Mutating a minibinder against the Girdin CH domain

The target is the calponin-homology (CH) domain of human Girdin: QFMTSPLVTWVKTFGPLAAGNGTNLDEYVALVDGVFLNQVMLQINPKLESQRVNKKVNNDASLRMHNLSILVRQIKFYYQETLQQLIMMSLPNVLIIGKNPFSEQGTEEVKKLLLLLLGCA

The starting design is an 81-residue minibinder: SEEEEREIEELLEELVEAMGEYYARRHGISKEDIRAILEEARELFANSEGGLRQVRNLFLSFRRIAERGRPDYDYRFLFPQ

All structures and binding outcomes here are computed predictions, and none has been measured.

1. With the starting design as the reference, what do His27→Arg, Gly69→Leu and Tyr73→Glu do to the binder? They are predicted to weaken binding greatly and are dropped. Arg27 adds hydrogen bonds to target Thr13, and Leu69 reaches target Leu83. However, Glu73 leaves target Pro46, and binder Phe45 and Leu58 lose target Met89. The lost hydrophobic packing may outweigh the gains.

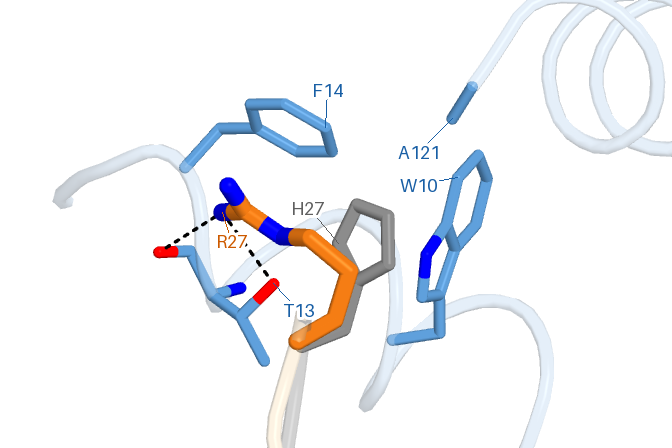
His27→Arg, with the old side chain gray, the new one orange, and target Trp10, Thr13, Phe14 and Ala121 blue. Throughout, dashed lines are the polar contacts of just the one model drawn; the text goes by what most predictions agree on, which may be fewer bonds.

2. How does His27→Tyr fare alongside Ile29→Thr? Predicted binding is about the same, so the reference stays. At the end of helix 1, Tyr27 keeps target Trp10 and Phe14 and adds Ala121, while the smaller Thr29 only grazes that tryptophan. The pose shifts, and gains and losses appear to cancel.

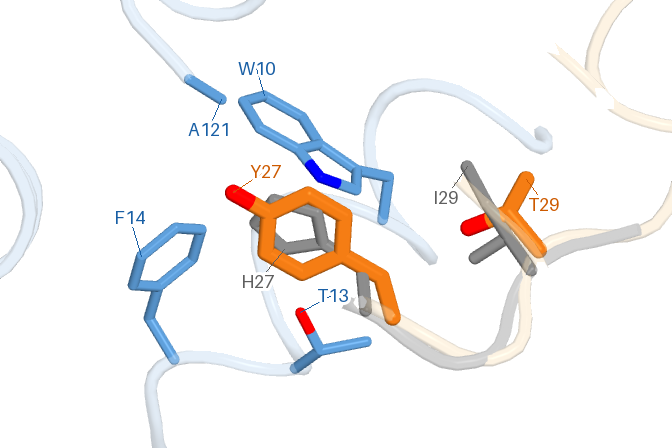
His27→Tyr and Ile29→Thr beside target Trp10, Phe14 and Ala121.

3. What about Tyr23→Gln, His27→Arg and Arg68→Lys? This mutant is roughly level by the score and is not kept. Gln23 trades a hydrogen bond to the target's Leu118 backbone for one to Trp10, and Arg27 bonds to target Thr13. Lys68 loses the arginine's bond to target Gln84, perhaps offsetting the gain.

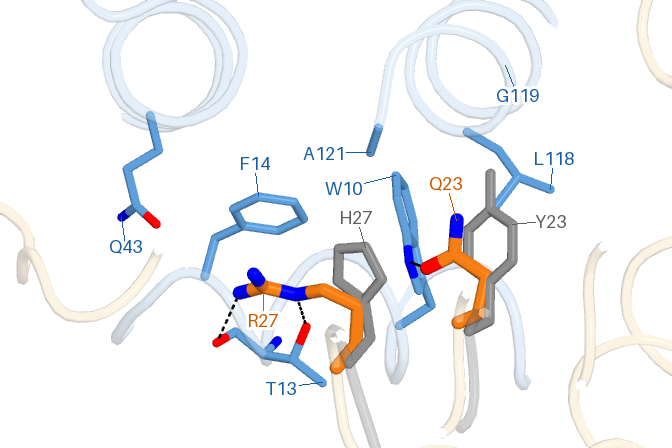
His27→Arg and Tyr23→Gln near target Trp10, Thr13, Phe14 and Leu118.

4. Do Phe45→Trp, Arg68→Thr and Arg70→Tyr make a difference? Little change in binding is expected, and the reference holds. In helix 2, Trp45 adds contact with target Leu115 and hydrogen bonds to Ser90, while the loop's Tyr70 spreads over target Leu83 and Gly119 to Ala121. Yet Thr68 lets go of target Gln84, and binder His27 loses target Phe14.

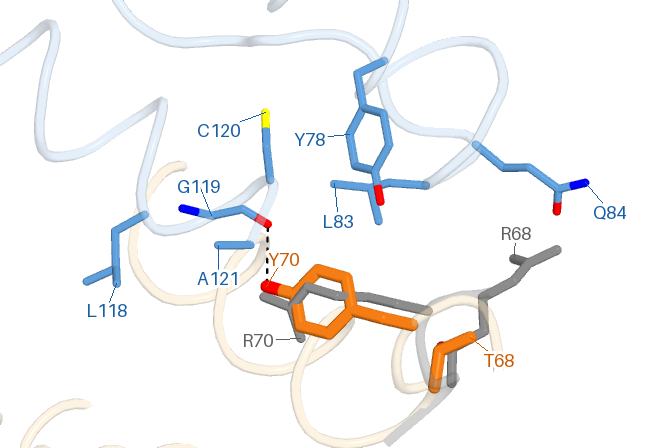
Arg70→Tyr and Arg68→Thr near target Leu83, Gln84, Gly119 and Ala121.

5. What follows from Ile37→Ala, Phe45→Leu, Asn57→Gln and Ile65→Leu? The mutant is far inferior by the score and is discarded. Ala37 no longer reaches target Pro6, Leu45 exchanges target Met89 and Lys112 for Leu115, Gln57 slips from target Met88, and Leu65 loses target Gly119. The pose shifts, plausibly because packing thins in several places at once.

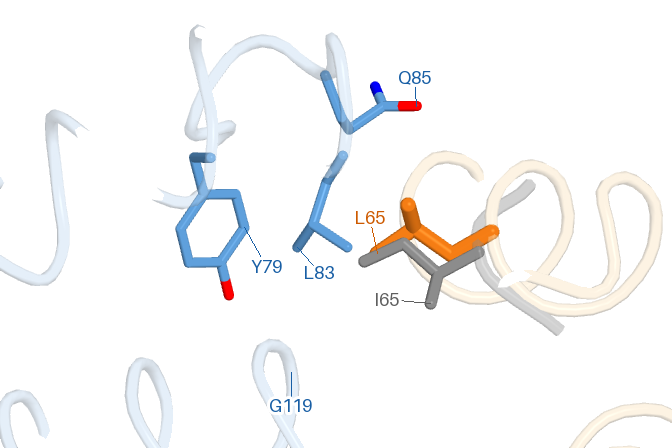
Ile65→Leu among target Tyr79, Leu83, Gln85 and Gly119.

6. How does the binder take Arg26→Trp, Ala41→Thr, Arg64→Leu and Arg68→Leu? The set is expected to hurt badly and is left behind. Thr41 and Leu64 keep their target partners, Leu115 and Gln85, but Trp26 and Leu68 find no lasting contact, and the hydrogen bond to target Gln84 disappears. Hydrophobic side chains probably offer little where nothing buries them.

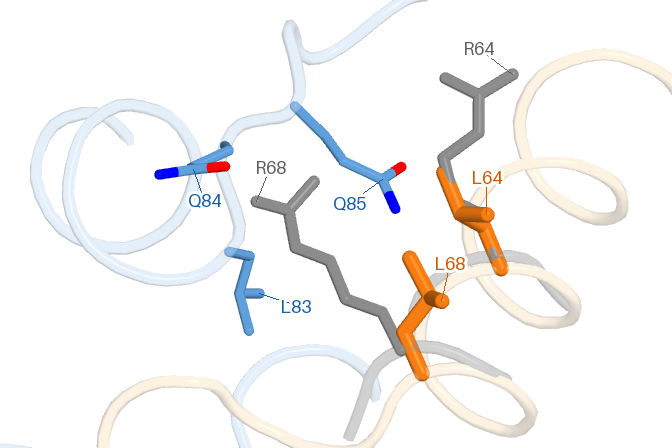
Arg64→Leu and Arg68→Leu beside target Leu83, Gln84 and Gln85.

7. What happens with Tyr23→Gln, Gln54→Glu and Arg68→Lys? They are predicted to strengthen binding, and this mutant becomes the reference. Gln23 hydrogen-bonds to target Trp10, and Lys68 now retains target Gln84. In helix 3, Glu54 preserves the bonds to target Ser90, where a carboxylate may be the better acceptor. Mutant 3 points toward Glu54 as the difference, but it also carried Arg27, so the credit is uncertain.

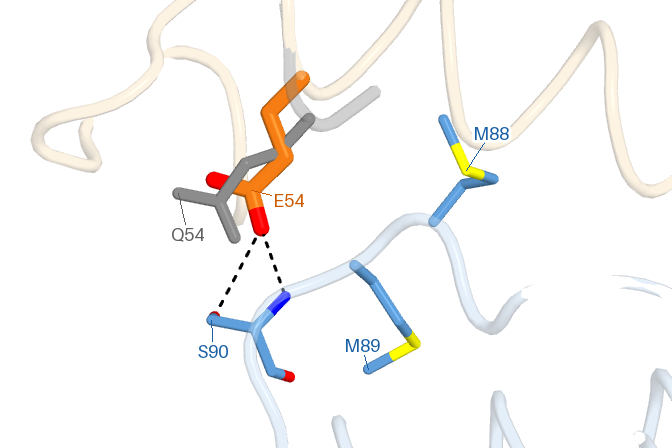
Gln54→Glu beside target Met88, Met89 and Ser90.

8. Where do Phe62→His and Ile65→Ser lead? The pair is expected to hurt and is not adopted. His62 and Ser65 hydrogen-bond to the target backbone at Leu115 and Gly119, respectively. That may not repay the loss of isoleucine's packing against target Leu83 and Gln85, or of the bond from binder Lys68 to target Gln84.

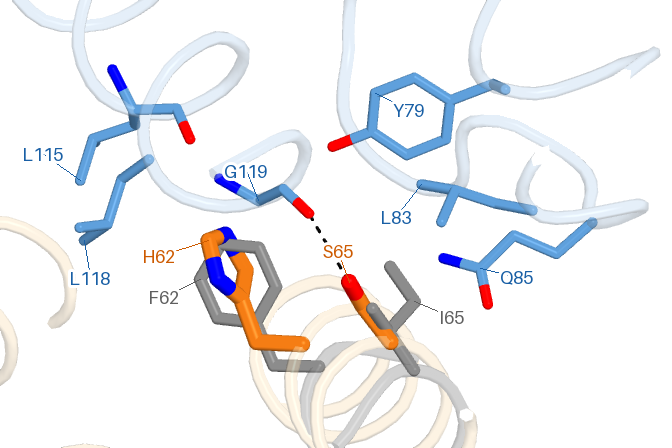
Ile65→Ser and Phe62→His near target Leu83, Gln85, Leu115 and Gly119.

9. What is the effect of Ile37→Leu with Pro71→Tyr? Binding is predicted to weaken sharply, so the reference stands. Leu37 keeps target Pro6 and Leu7 and adds Trp10 and Leu118, but binder His27 loses its packing against target Trp10 and Thr13. Tyr71 gives up target Thr82. The leucine may crowd helix 1, or removing proline may loosen its loop.

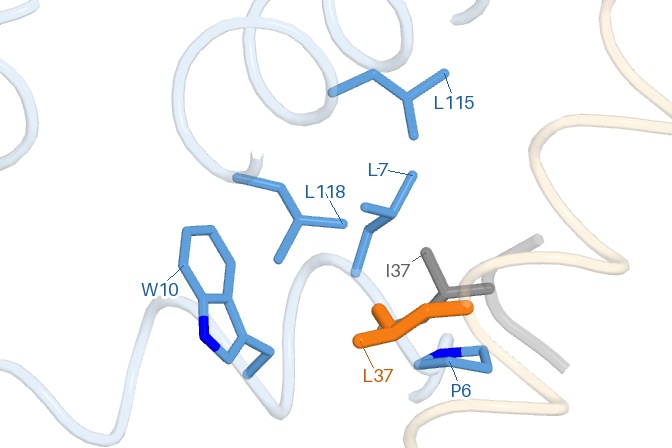
Ile37→Leu among target Pro6, Leu7, Trp10 and Leu118.

10. Near the binder's C-terminus, what do Phe79→Leu and Pro80→Ser change? They leave predicted binding about where it was and are not retained. Leu79 holds target Gly15 and Gln39 while swapping Phe36 for Phe14 and Val40, and Ser80 merely brushes target Phe14. The tail seems to accept either hydrophobic side chain.

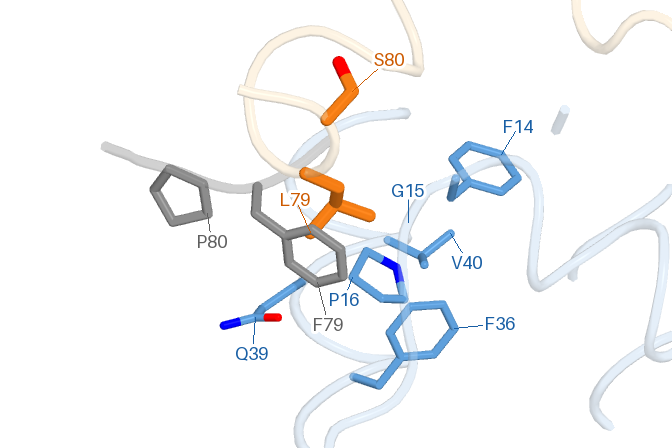
Phe79→Leu and Pro80→Ser near target Phe14, Gly15, Phe36, Gln39 and Val40.

11. How do Glu54→Ala, Arg70→Gln and Tyr73→Ala compare with the reference? By the score they are far inferior, and they are dropped. Ala54 cannot make glutamate's hydrogen bonds to target Ser90, Gln70 loses the target's Gly119 backbone, and Ala73 abandons target Phe14, Gln43, Ile44 and Ala121. The pose shifts, and any of these losses could be responsible.

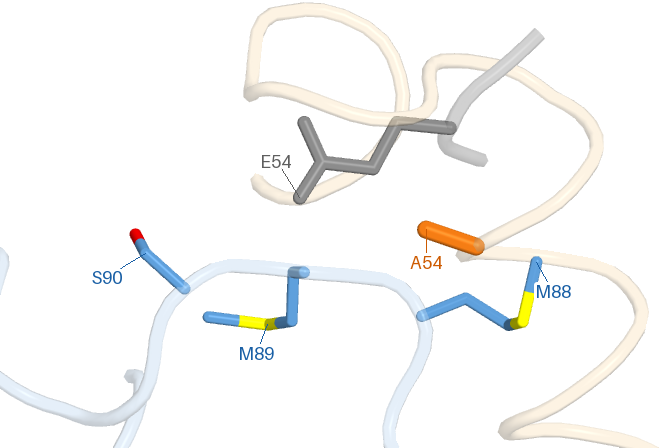
Glu54→Ala beside target Met88, Met89 and Ser90.

12. What comes of Tyr22→Arg, His27→Arg, Phe62→His and Phe77→Ala? The mutant is superior by the score and takes over as the reference. Arg27 lies against target Trp10 and Phe14 and bonds to the Thr13 backbone, while His62 bonds to the target's Leu115 backbone. Arg22 hardly meets the target, and Ala77 loses target Gln43. Arg27 and His62 both appeared in rejected mutants, so the benefit may depend on this combination and the shifted pose it brings.

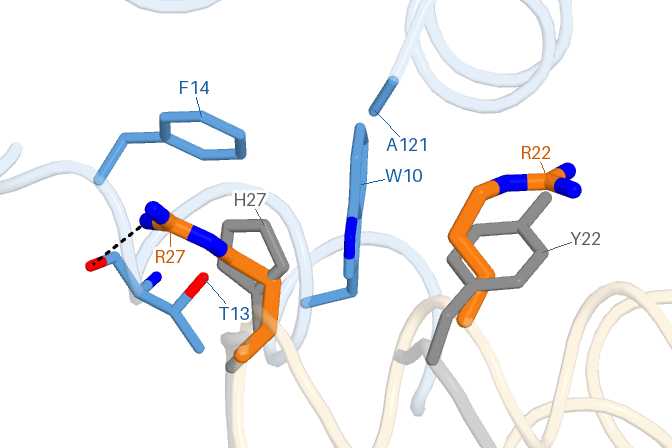
His27→Arg and Tyr22→Arg near target Trp10, Thr13, Phe14 and Ala121.

13. What if Leu44→Arg is paired with Arg64→Leu? This is expected to hurt greatly, and neither mutation is kept. Arg44 forms a salt bridge with target Glu108 but brings its positive charge close to target Lys111. Leu64 still touches target Leu83 but cannot make arginine's bonds to the backbone of target Gly119 and Cys120. Both repulsion and lost bonds are plausible causes.

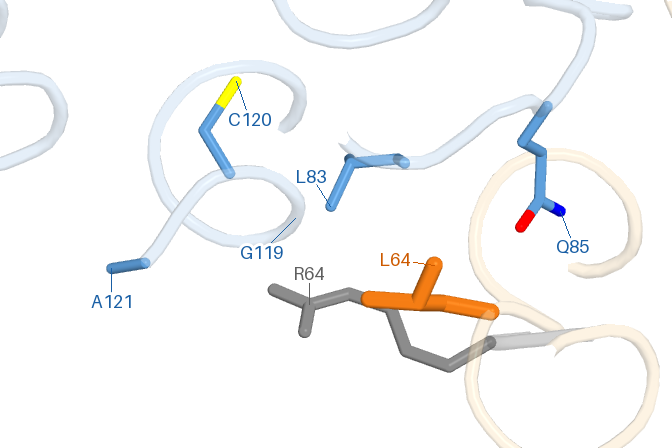
Arg64→Leu near target Leu83, Gln85, Gly119 and Cys120.

14. How do Asn57→Val, Ser61→Trp and Arg64→Leu play out? They are predicted to weaken binding substantially and are discarded. Trp61 touches a broad target patch, including Tyr79, Ile87 and Leu116, but sacrifices serine's hydrogen bonds to the backbone of target Met88 and Met89. Val57 nearly loses that Met88, and Leu64 again forfeits arginine's backbone bonds. Added bulk seems a poor substitute for this polar network.

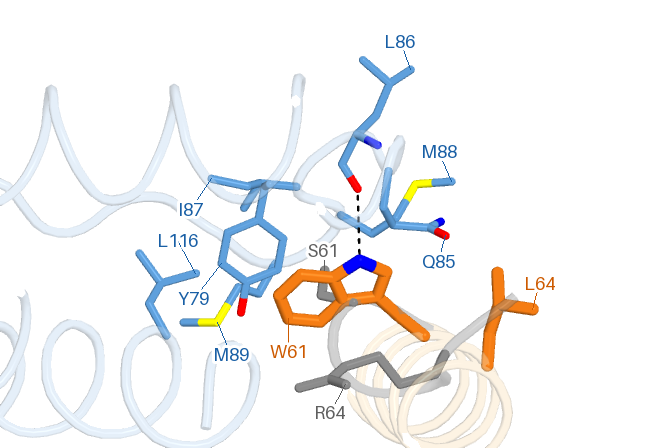
Ser61→Trp and Arg64→Leu among target Tyr79, Gln85 to Met89, and Leu116.

15. What do Asp33→Ala and Ile65→Ser bring? They are expected to help slightly, making this the new reference. Position 33 only skims target Pro6 either way. Ser65 keeps the main-chain hydrogen bond to target Gln85 but sheds isoleucine's packing there. The contacts do not explain the small gain.

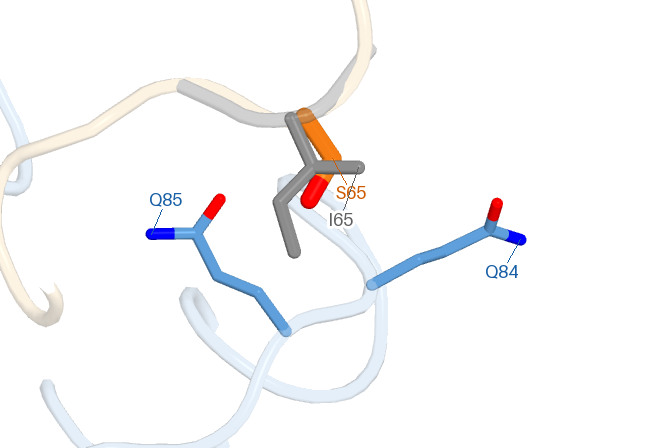
Ile65→Ser beside target Gln84 and Gln85.

16. In helix 2, how do Arg42→Lys and Phe45→Tyr fare? The score is essentially unchanged, and the reference remains. Position 42 has no lasting target contact with either side chain. Tyr45 keeps target Lys112 but loses Met89, perhaps balanced by a new salt bridge between binder Glu40 and target Lys111.

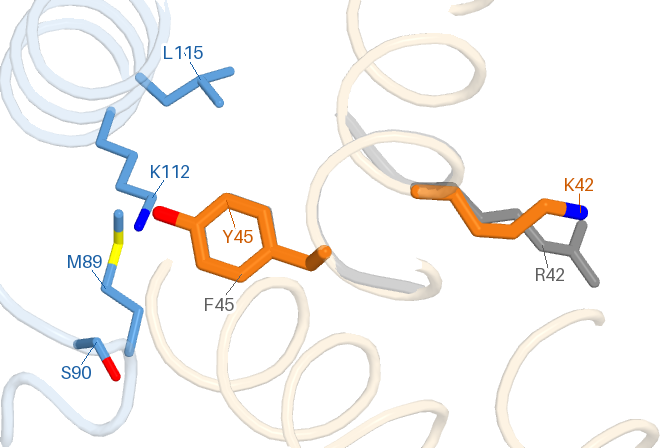
Phe45→Tyr and Arg42→Lys with target Met89, Ser90, Lys112 and Leu115.

17. What results from Gln23→His, Arg26→Lys, Arg27→Tyr and Arg70→Glu? This mutant is inferior by the score and is set aside. His23 rests against target Trp10 without glutamine's hydrogen bond to it, and Tyr27 loses target Trp10 and Thr13. Lys26 preserves the bond to target Ala121, and position 70 had little contact to lose. The changes at 23 and 27 look the likeliest causes, though neither is tested alone.

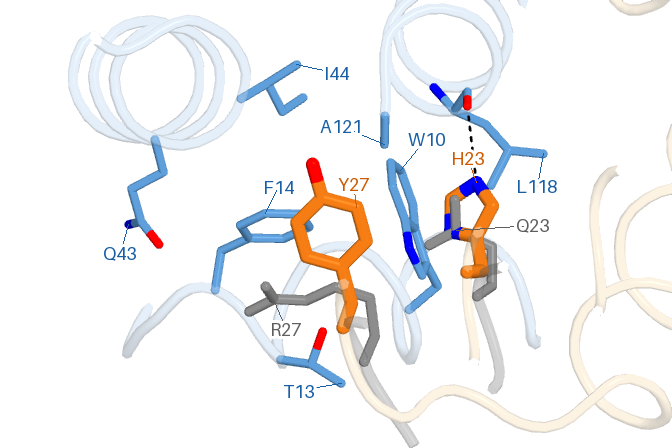
Gln23→His and Arg27→Tyr near target Trp10, Thr13, Phe14, Leu118 and Ala121.

18. How does the binder respond to Arg22→Tyr and Ser65→Thr? The pair is predicted to weaken binding and is dropped. Position 22 stays at the fringe of target Ala121, but binder Gln23 and Arg26 lose their hydrogen bonds to that residue's backbone. Thr65 also loses the main-chain bond to target Gln85. These losses may account for the decline.

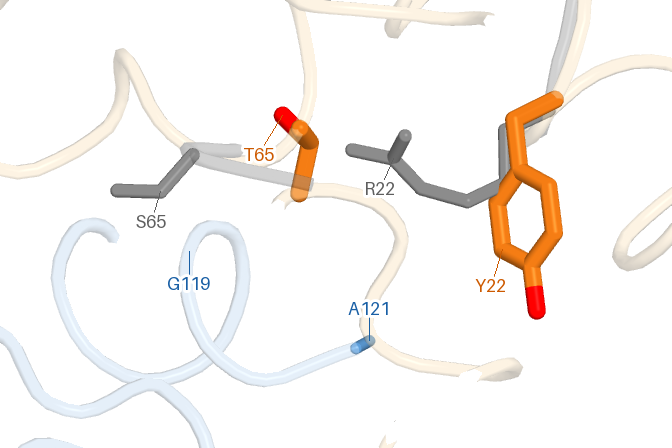
Ser65→Thr and Arg22→Tyr near target Gly119 and Ala121, with the old binder laid onto the new pose.

The best design overall is mutant 15, which is far superior to the start by the score and has a confidently predicted interface. It carries Tyr22→Arg, Tyr23→Gln, His27→Arg, Asp33→Ala, Gln54→Glu, Phe62→His, Ile65→Ser, Arg68→Lys and Phe77→Ala.

Its sequence is: SEEEEREIEELLEELVEAMGERQARRRGISKEAIRAILEEARELFANSEGGLREVRNLFLSHRRSAEKGRPDYDYRALFPQ

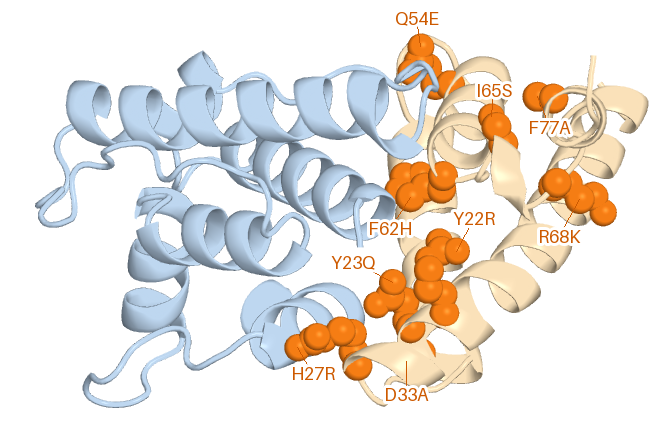
The whole final complex, with the target pale blue, the binder pale orange and the side chains that differ from the start as orange spheres.

For this target, the predictions favor hydrophobic packing flanked by hydrogen bonds, many of them to the target's backbone. Every mutant combines mutations, so preferences at single positions are inferences. Binder helix 2 supplies nonpolar side chains: Ile37 against target Pro6 and Leu7, Ala41 against target Leu115, Leu44 along target Glu108 and Lys111, and an aromatic ring at 45 beside target Met89 and Lys112. In helix 1, the favored residues are long hydrogen-bond donors, Gln23, Arg26 and Arg27, which together engage target Trp10, Thr13 and Ala121.

In helix 3 and the following loop, the predictions favor an acceptor, Glu54, for target Ser90, and a small polar Ser61 for the backbone of target Met88 and Met89. His62 and Arg64 serve as donors to the target backbone at Leu115, Gly119 and Cys120, while the binder's main chain around Ser65 holds target Gln85.

The predictions disfavor combinations that put leucine at binder position 64, replace Ile37 or Asn57, add bulk at 61, strip the polar group from 54, or place a positive charge at 44 beside target Lys111. Larger side chains often add contacts without improving predicted binding, so each new contact is best weighed against those it displaces.